# Fitting a nanobody to an MGMT family protein

How does a binder grip a surface that mixes charged side chains, exposed backbone and small hydrophobic patches? This site on an MGMT family protein from the Vibrio harveyi group spans helices and loops, and any polar group buried there needs a partner to replace the water it loses.

The target sequence is: MTKTNWQEILHLLQQSVPEGTITTYGDLSLKFYGHKVGGQAIGTMLGTAVERDSRNVRFTNRVIRNDGQLIKHNGQASQLIKEGIPLKDGRVDLSKANRAELGGCV

The starting nanobody is: QLQLVESGGGLVQAGGSMRLSCAASRNIGFLIVGWHRQAPGKQRELVAKISIVGTDYADSVKGRFTISRDNTKNTVYLQMNSLKVEDTAVYYCAALDEYIMKDYWGQGTQVTVSS

All structures and binding outcomes here are computed predictions, and none comes from an experiment. Numbering is sequential along each chain, with no antibody scheme. Mutations are always in the binder, within its loops CDR1, CDR2 and CDR3.

## The binder's loops across the site

What happens if we change asparagine 27 to tyrosine and phenylalanine 30 to threonine? The asparagine hydrogen-bonds to the backbone of target Glu51, while the phenylalanine lies against target Gly47, Val50 and Glu51.

Result: Predicted binding is weaker than for the starting design. The candidate has no reliable modelled position. Threonine may cover too little of the helix, or tyrosine may crowd the loop, but their effects cannot be separated.

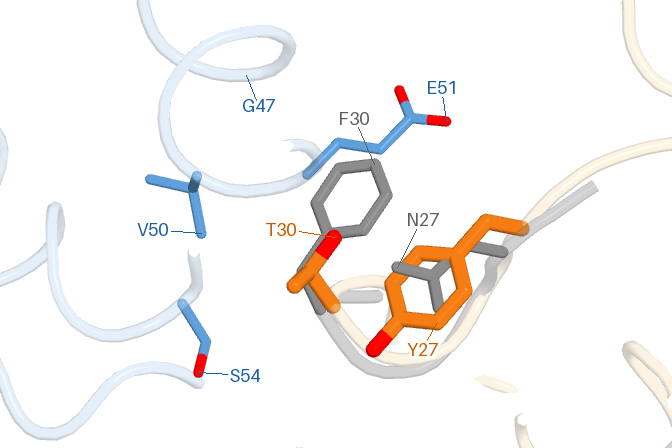
Phenylalanine 30 to threonine and asparagine 27 to tyrosine near target Gly47, Val50 and Glu51, with old side chains gray, new ones orange and target residues blue. Here and below, any dashes link polar atoms that lie close in one sampled model; only those that persist from model to model count as bonds in the text.

How about isoleucine 52 to proline with isoleucine 100 to glutamine? The first isoleucine rests on target Asn74, the second on target Gln40, Gly43 and Thr44.

Result: This candidate ranks lower than the start, and its placement is uncertain. Proline restricts the backbone and glutamine makes a hydrophobic contact polar, so either could be responsible.

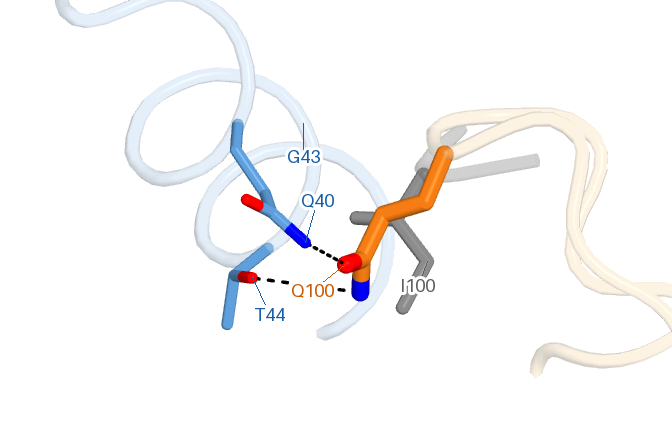
Isoleucine 100 to glutamine beside target Gln40, Gly43 and Thr44.

What follows from asparagine 27 to glycine with isoleucine 52 to leucine? The old residues meet the target at the Glu51 backbone and at Asn74, respectively.

Result: Predicted affinity increases, and both mutations enter the best design so far. Glycine only grazes target Glu51, but the backbone of binder Gly29 now hydrogen-bonds to that residue. Leucine keeps the contact with target Asn74. Glycine's flexibility may let CDR1 settle against the helix, though this pair cannot assign credit.

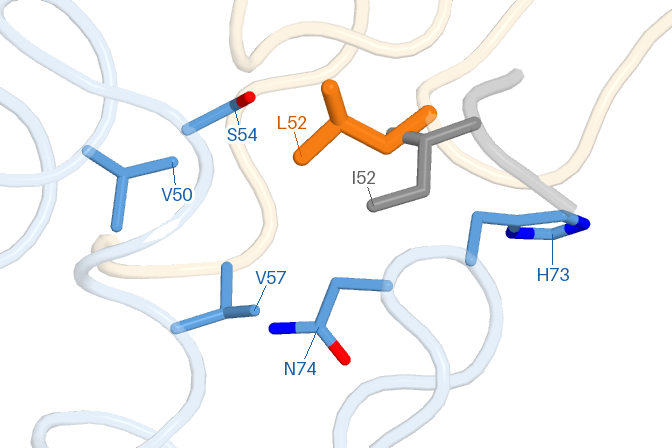
Isoleucine 52 to leucine near target Val57, His73 and Asn74.

From this design, what if we change glycine 27 to asparagine and isoleucine 100 to serine? The glycine is at the edge of target Glu51, and the isoleucine covers target Gln40 and Gly43.

Result: The candidate ranks far lower, with no dependable binding geometry. Serine is probably too small and polar to cover the helix where glycine leaves it exposed, but the asparagine may contribute too.

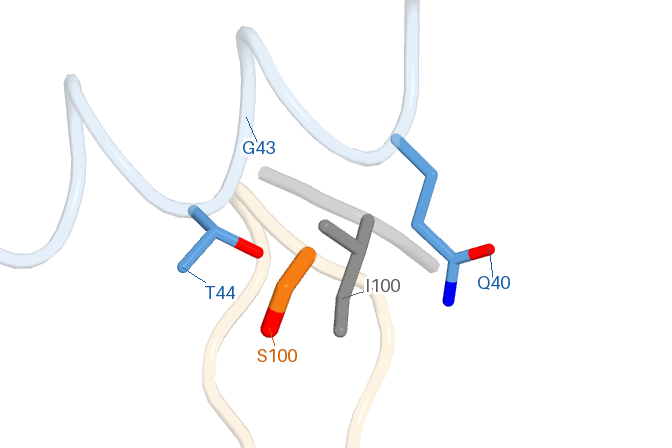
Isoleucine 100 to serine beside target Gln40, Gly43 and Thr44.

What should we expect from isoleucine 32 to aspartate with tyrosine 99 to asparagine? The isoleucine touches target His73. The tyrosine sits against target Gly43, Leu46, Gly47 and Ile71, hydrogen-bonding to Asn74 and, through its own backbone, to Tyr25.

Result: Predicted binding is much weaker. The modelled complex is too uncertain to read, but removing a large ring and putting a charge at a nonpolar contact are both plausible costs.

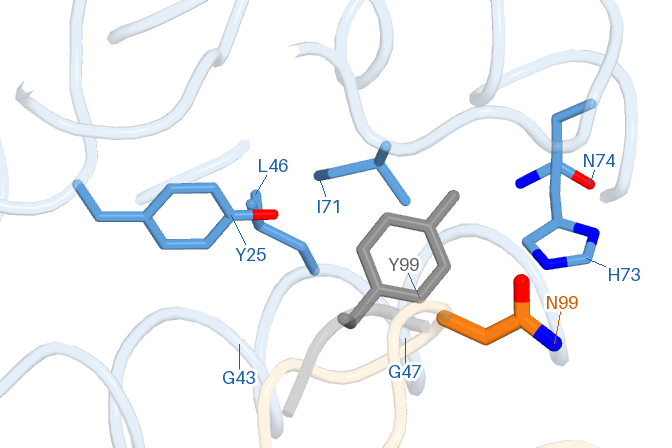
Tyrosine 99 to asparagine among target Tyr25, Leu46, Ile71 and Asn74.

How does CDR2 respond to serine 51 to histidine and leucine 52 to histidine? The serine lies against target His73, and the leucine against target Asn74.

Result: Predicted affinity decreases. Binder His51 keeps the contact with target His73, but binder His52 hardly reaches His73 or Asn74, and binder Val53 loses both. Two polar rings may fit poorly enough to shift the loop away.

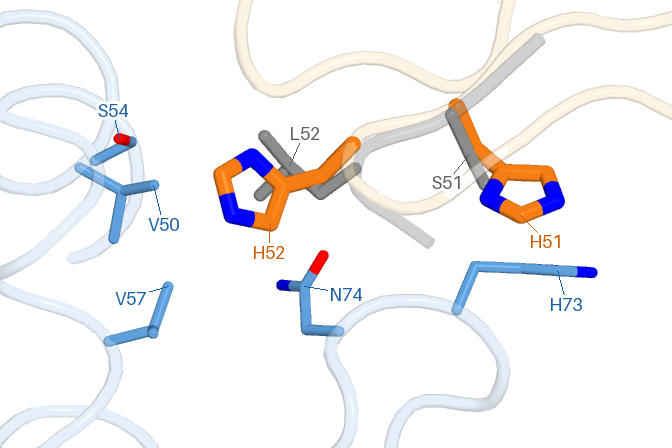
Leucine 52 to histidine and serine 51 to histidine near target His73 and Asn74.

## Along the helix bearing target Gly47 and Glu51

What does glycine 27 to isoleucine do alone, at a position that only brushes target Glu51?

Result: The candidate ranks lower and cannot be placed with confidence. A branched side chain allows fewer backbone shapes than glycine, which suggests that this position acts through the shape of the loop.

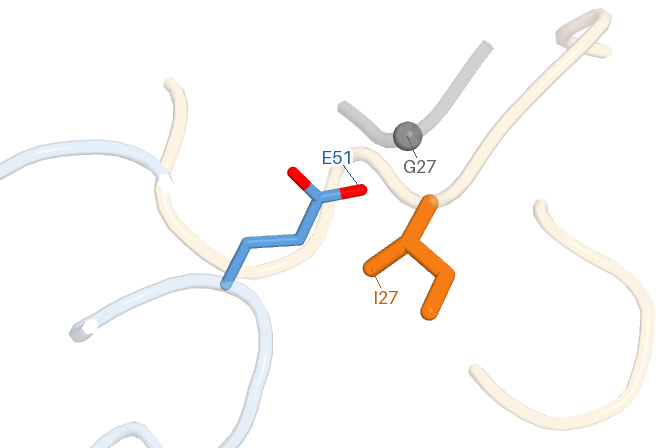
Glycine 27 to isoleucine beside target Glu51.

What about tyrosine 99 to histidine? The existing ring contacts target Gly43, Leu46, Gly47 and Ile71, and its hydroxyl bonds to target Asn74.

Result: Predicted affinity decreases sharply, and no trustworthy arrangement emerges. Histidine is aromatic but smaller and more polar, so it probably suits this largely nonpolar hollow poorly. Here the loss belongs to position 99 alone.

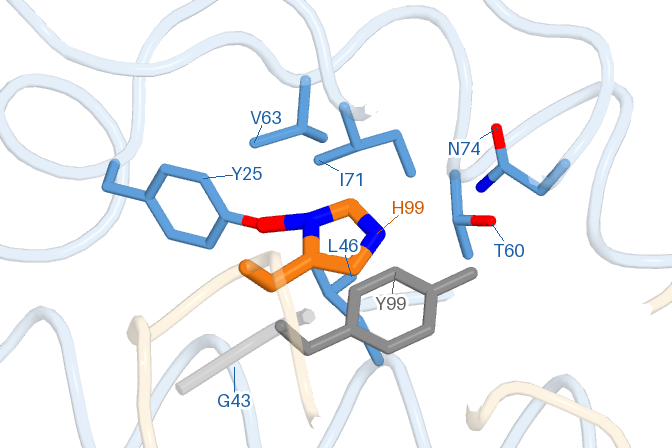
Tyrosine 99 to histidine among target Tyr25, Leu46, Thr60 and Ile71.

How does phenylalanine 30 to tyrosine fare? The phenylalanine covers target Gly47, Val50 and Glu51, and its backbone hydrogen-bonds to Glu51.

Result: Predicted binding is stronger, and the tyrosine is carried forward. It touches the same residues and keeps the backbone bond, so the contacts do not explain the gain. A hydroxyl might simply suit a ring edge that faces water.

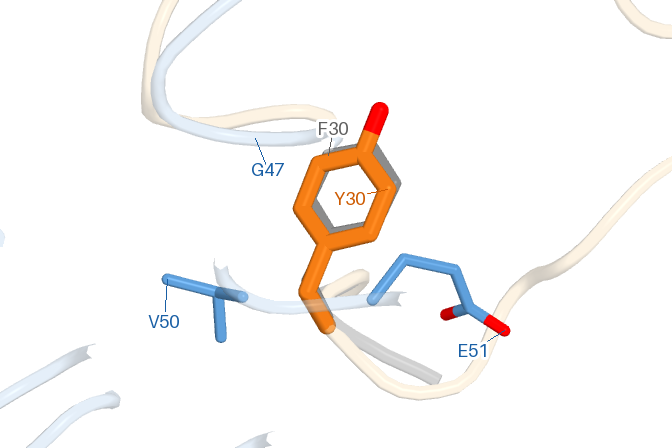
Phenylalanine 30 to tyrosine against target Gly47, Val50 and Glu51.

With that tyrosine in place, what comes of glycine 27 to asparagine alone? The glycine still makes only glancing contact with target Glu51.

Result: This ranks lower than the best design so far. Asparagine rests on target Glu51 and bonds to its backbone, and binder Arg26 gains a salt bridge to it. However, binder Gly29 and Tyr30 lose their backbone hydrogen bonds to the same glutamate. Those bonds appear to be worth more than their replacements, so a new salt bridge is no guarantee of a gain.

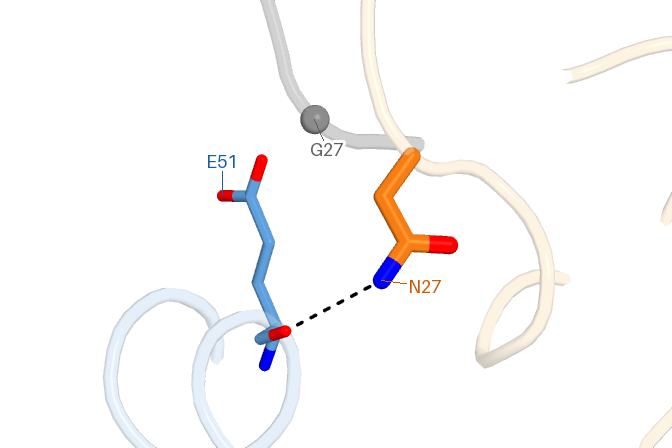
Glycine 27 to asparagine beside target Glu51.

## CDR2 at target His73 and Asn74

What if glycine 27 to asparagine comes with leucine 52 to serine? The glycine skims target Glu51, while the leucine leans on target Asn74.

Result: Predicted binding is far weaker. CDR1 trades bonds just as in the previous candidate. In addition, serine scarcely meets target His73 and Asn74, and binder Val53 loses Asn74. Since asparagine alone costs less, the extra loss points to the serine, probably because CDR2 needs nonpolar bulk here to stay seated.

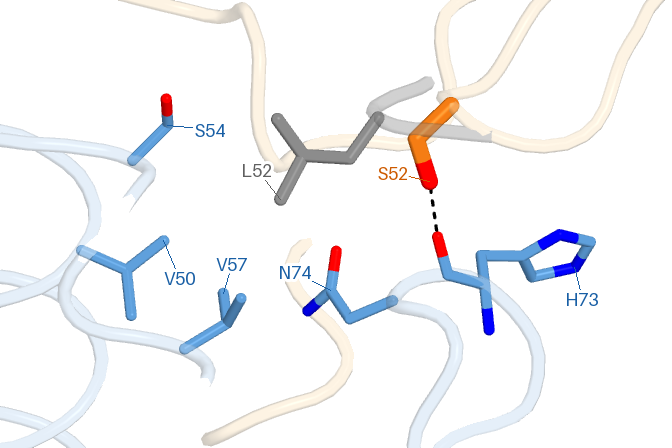
Leucine 52 to serine near target Val57, His73 and Asn74.

Next door, what is the effect of valine 53 to histidine? The valine touches both His73 and Asn74 of the target.

Result: Predicted affinity decreases. Histidine retains only the His73 contact, and binder Leu52 also parts from target Asn74. The larger, polar ring likely disturbs the fit of its neighbour as well as its own.

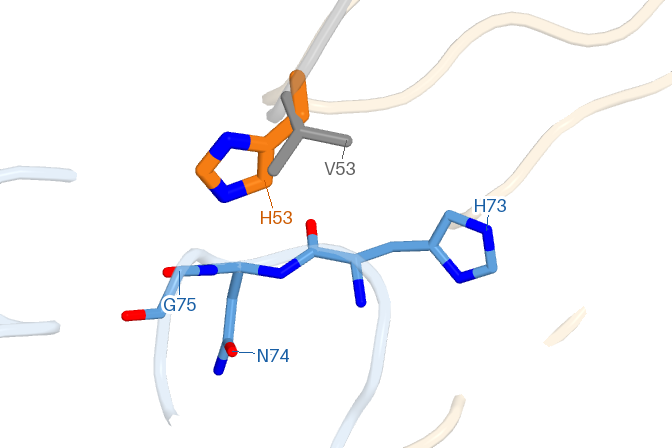
Valine 53 to histidine beside target His73, Asn74 and Gly75.

## CDR1 and CDR3 between helix and loop

Where do tyrosine 30 to methionine and glutamate 98 to lysine lead? The tyrosine covers target Gly47, Val50 and Glu51. The glutamate lies against target Ile71 and His73 and hydrogen-bonds to the Lys72 and His73 backbone and the His73 side chain, while its own backbone bonds to target Arg65.

Result: The candidate ranks far lower, without a credible modelled complex. Lysine's side chain cannot accept hydrogen bonds as glutamate's does, which is a likely cause, although methionine's share is unknown.

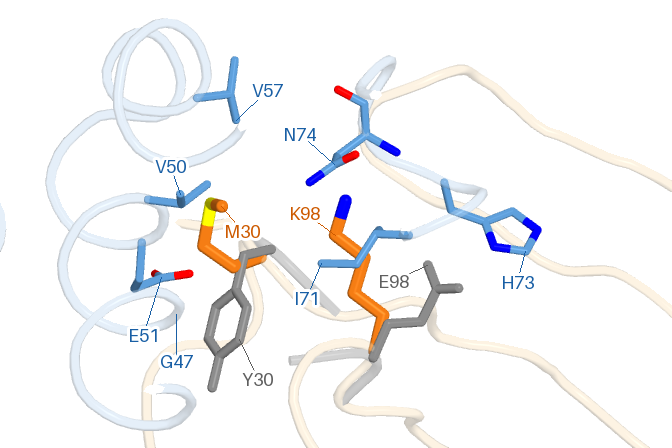
Glutamate 98 to lysine and tyrosine 30 to methionine, laid onto the earlier design's pose, near target Val50, Glu51, Ile71 and His73.

What happens with tyrosine 99 to phenylalanine? This removes the hydroxyl that bonds to target Asn74 from the ring that meets target Gly43, Leu46, Gly47 and Ile71.

Result: Predicted binding is about the same, and tyrosine stays. Phenylalanine keeps those ring contacts and the backbone bond to target Tyr25, adding target Val50 and Thr60. Binder Lys49 gains a hydrogen bond to target His73, while binder Leu52 loses target Asn74. Set beside histidine, this suggests that the large nonpolar ring matters more than the hydroxyl.

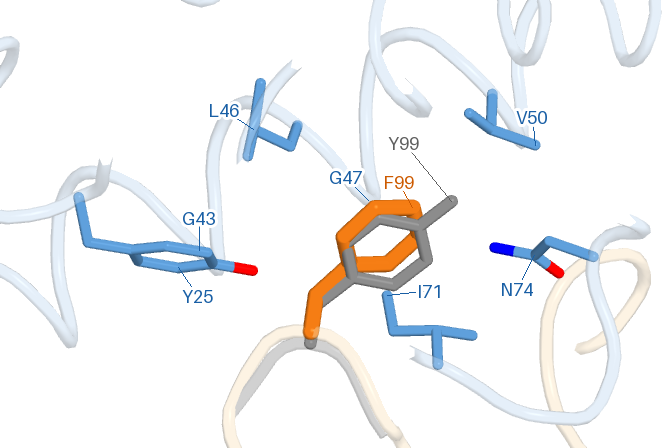
Tyrosine 99 to phenylalanine among target Tyr25, Leu46, Val50, Ile71 and Asn74.

And tyrosine 30 to arginine, where the ring lies across target Gly47, Val50 and Glu51?

Result: The rank is essentially unchanged, so tyrosine is retained. Arginine keeps the contact with target Gly47 and the backbone bond to Glu51, while binder Tyr99 picks up target Val50. A long side chain may substitute for the ring when a neighbour covers the remainder.

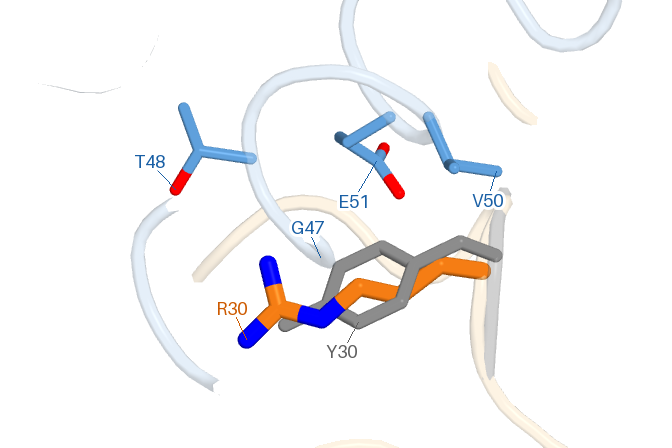
Tyrosine 30 to arginine against target Gly47, Val50 and Glu51.

How does isoleucine 28 to leucine compare, given that the isoleucine has only marginal contact with target Glu51?

Result: Predicted binding is weaker. Leucine makes the same faint contact, so the interface offers no clear explanation. The different branching may alter the shape of CDR1.

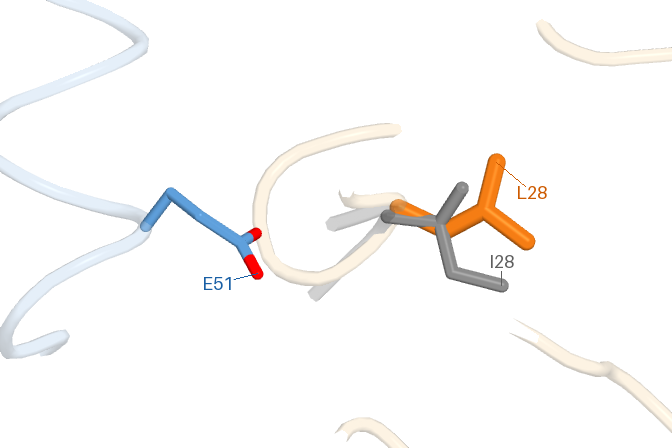
Isoleucine 28 to leucine beside target Glu51.

## Around target His73

What do we get from isoleucine 32 to valine, which shortens by one carbon a side chain resting on target His73?

Result: Predicted affinity increases greatly, and valine joins the best design so far. It still touches target His73, and binder Lys49 now hydrogen-bonds to that histidine. The smaller side chain may let these groups fit together more closely. The new bond is unlikely to be the whole story, since it also appears with phenylalanine at position 99 without a net gain.

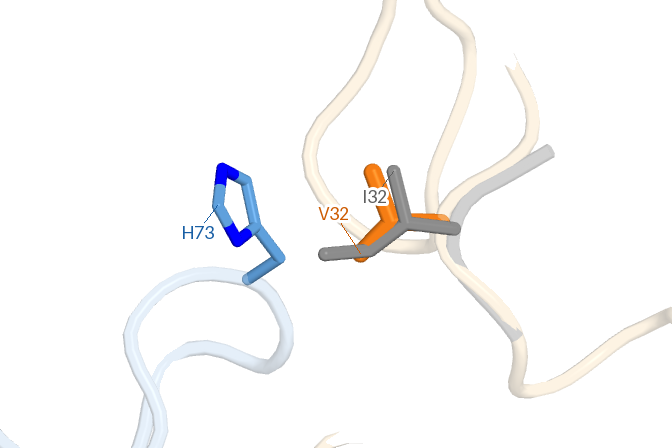
Isoleucine 32 to valine against target His73.

What about valine 32 to tryptophan, at the same contact with target His73?

Result: The candidate ranks lower. Tryptophan touches target His73 and binder Glu98 adds a contact with target Lys72, but the hydrogen bond from binder Lys49 disappears. The bulky ring probably crowds the groups around the histidine.

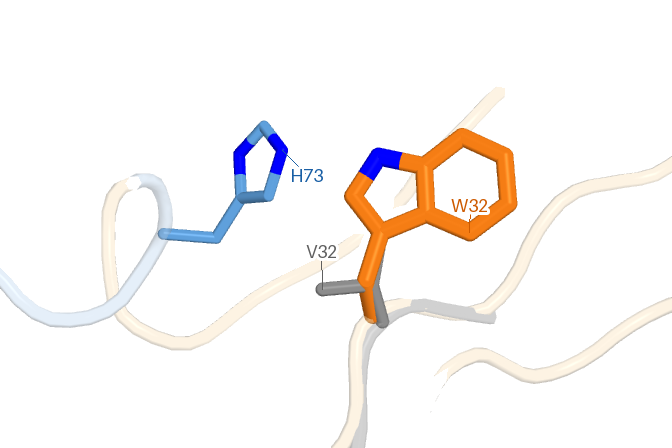
Valine 32 to tryptophan against target His73.

What does glutamate 98 to serine do? The glutamate contacts target Ile71 and His73 and makes hydrogen bonds with target Arg65, Lys72 and His73.

Result: Predicted binding is much weaker. Serine keeps the target's Ile71 contact and the bonds to Arg65 and the Lys72 backbone, but loses His73 entirely. Binder Lys49 and Leu52 also lose target His73 and Asn74, respectively, although binder Tyr99 gains a bond to target Thr60. Serine seems to lack the reach and charge to hold this loop.

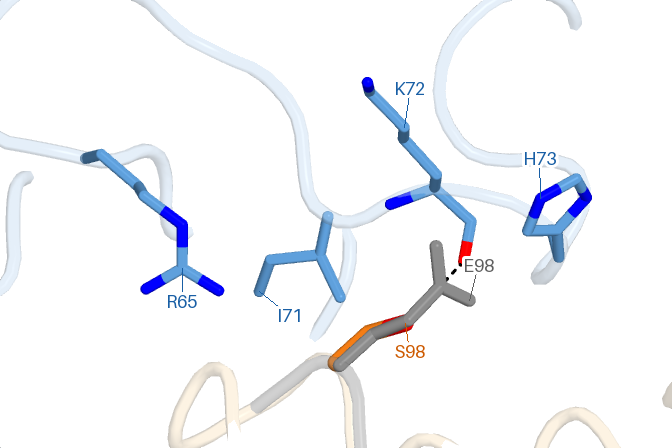
Glutamate 98 to serine near target Arg65, Ile71, Lys72 and His73.

## The whole interface

The best design overall carries asparagine 27 to glycine, phenylalanine 30 to tyrosine, isoleucine 32 to valine and isoleucine 52 to leucine. It ranks far higher than the start, and its interface is predicted with confidence.

Its sequence is: QLQLVESGGGLVQAGGSMRLSCAASRGIGYLVVGWHRQAPGKQRELVAKISLVGTDYADSVKGRFTISRDNTKNTVYLQMNSLKVEDTAVYYCAALDEYIMKDYWGQGTQVTVSS

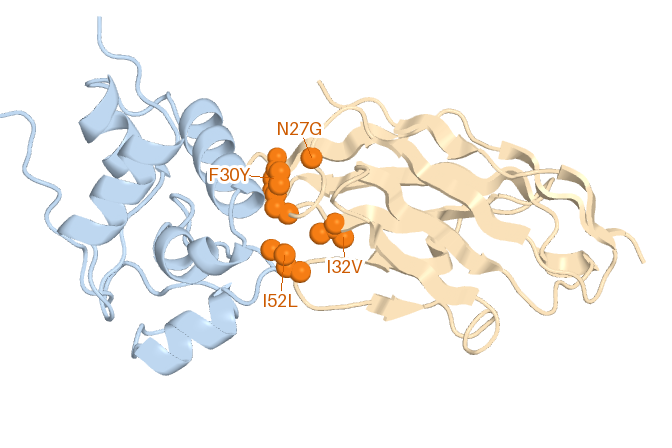
The final complex, with the target pale blue, the binder pale orange and side chains that differ from the start as orange spheres.

What does this target want? The predictions favor two anchors in the binder's CDR3: glutamate at 98 to hydrogen-bond with the target's His73 loop, and tyrosine or phenylalanine at 99 against target Leu46 and Ile71. Isoleucine at 100 looks worth keeping, though it changes only in paired mutations.

In CDR1, they favor glycine at 27, isoleucine at 28 and tyrosine or arginine at 30, with backbone bonds to target Glu51. Around target His73 and Asn74, they favor modest nonpolar side chains, namely binder Val32, Leu52 and Val53, with room for binder Lys49 to reach the histidine.

The predictions argue against replacing glycine at 27, adding bulk at 32, putting polar residues at 52 or 53, shortening the side chain at 98, or using a smaller, polar one at 99.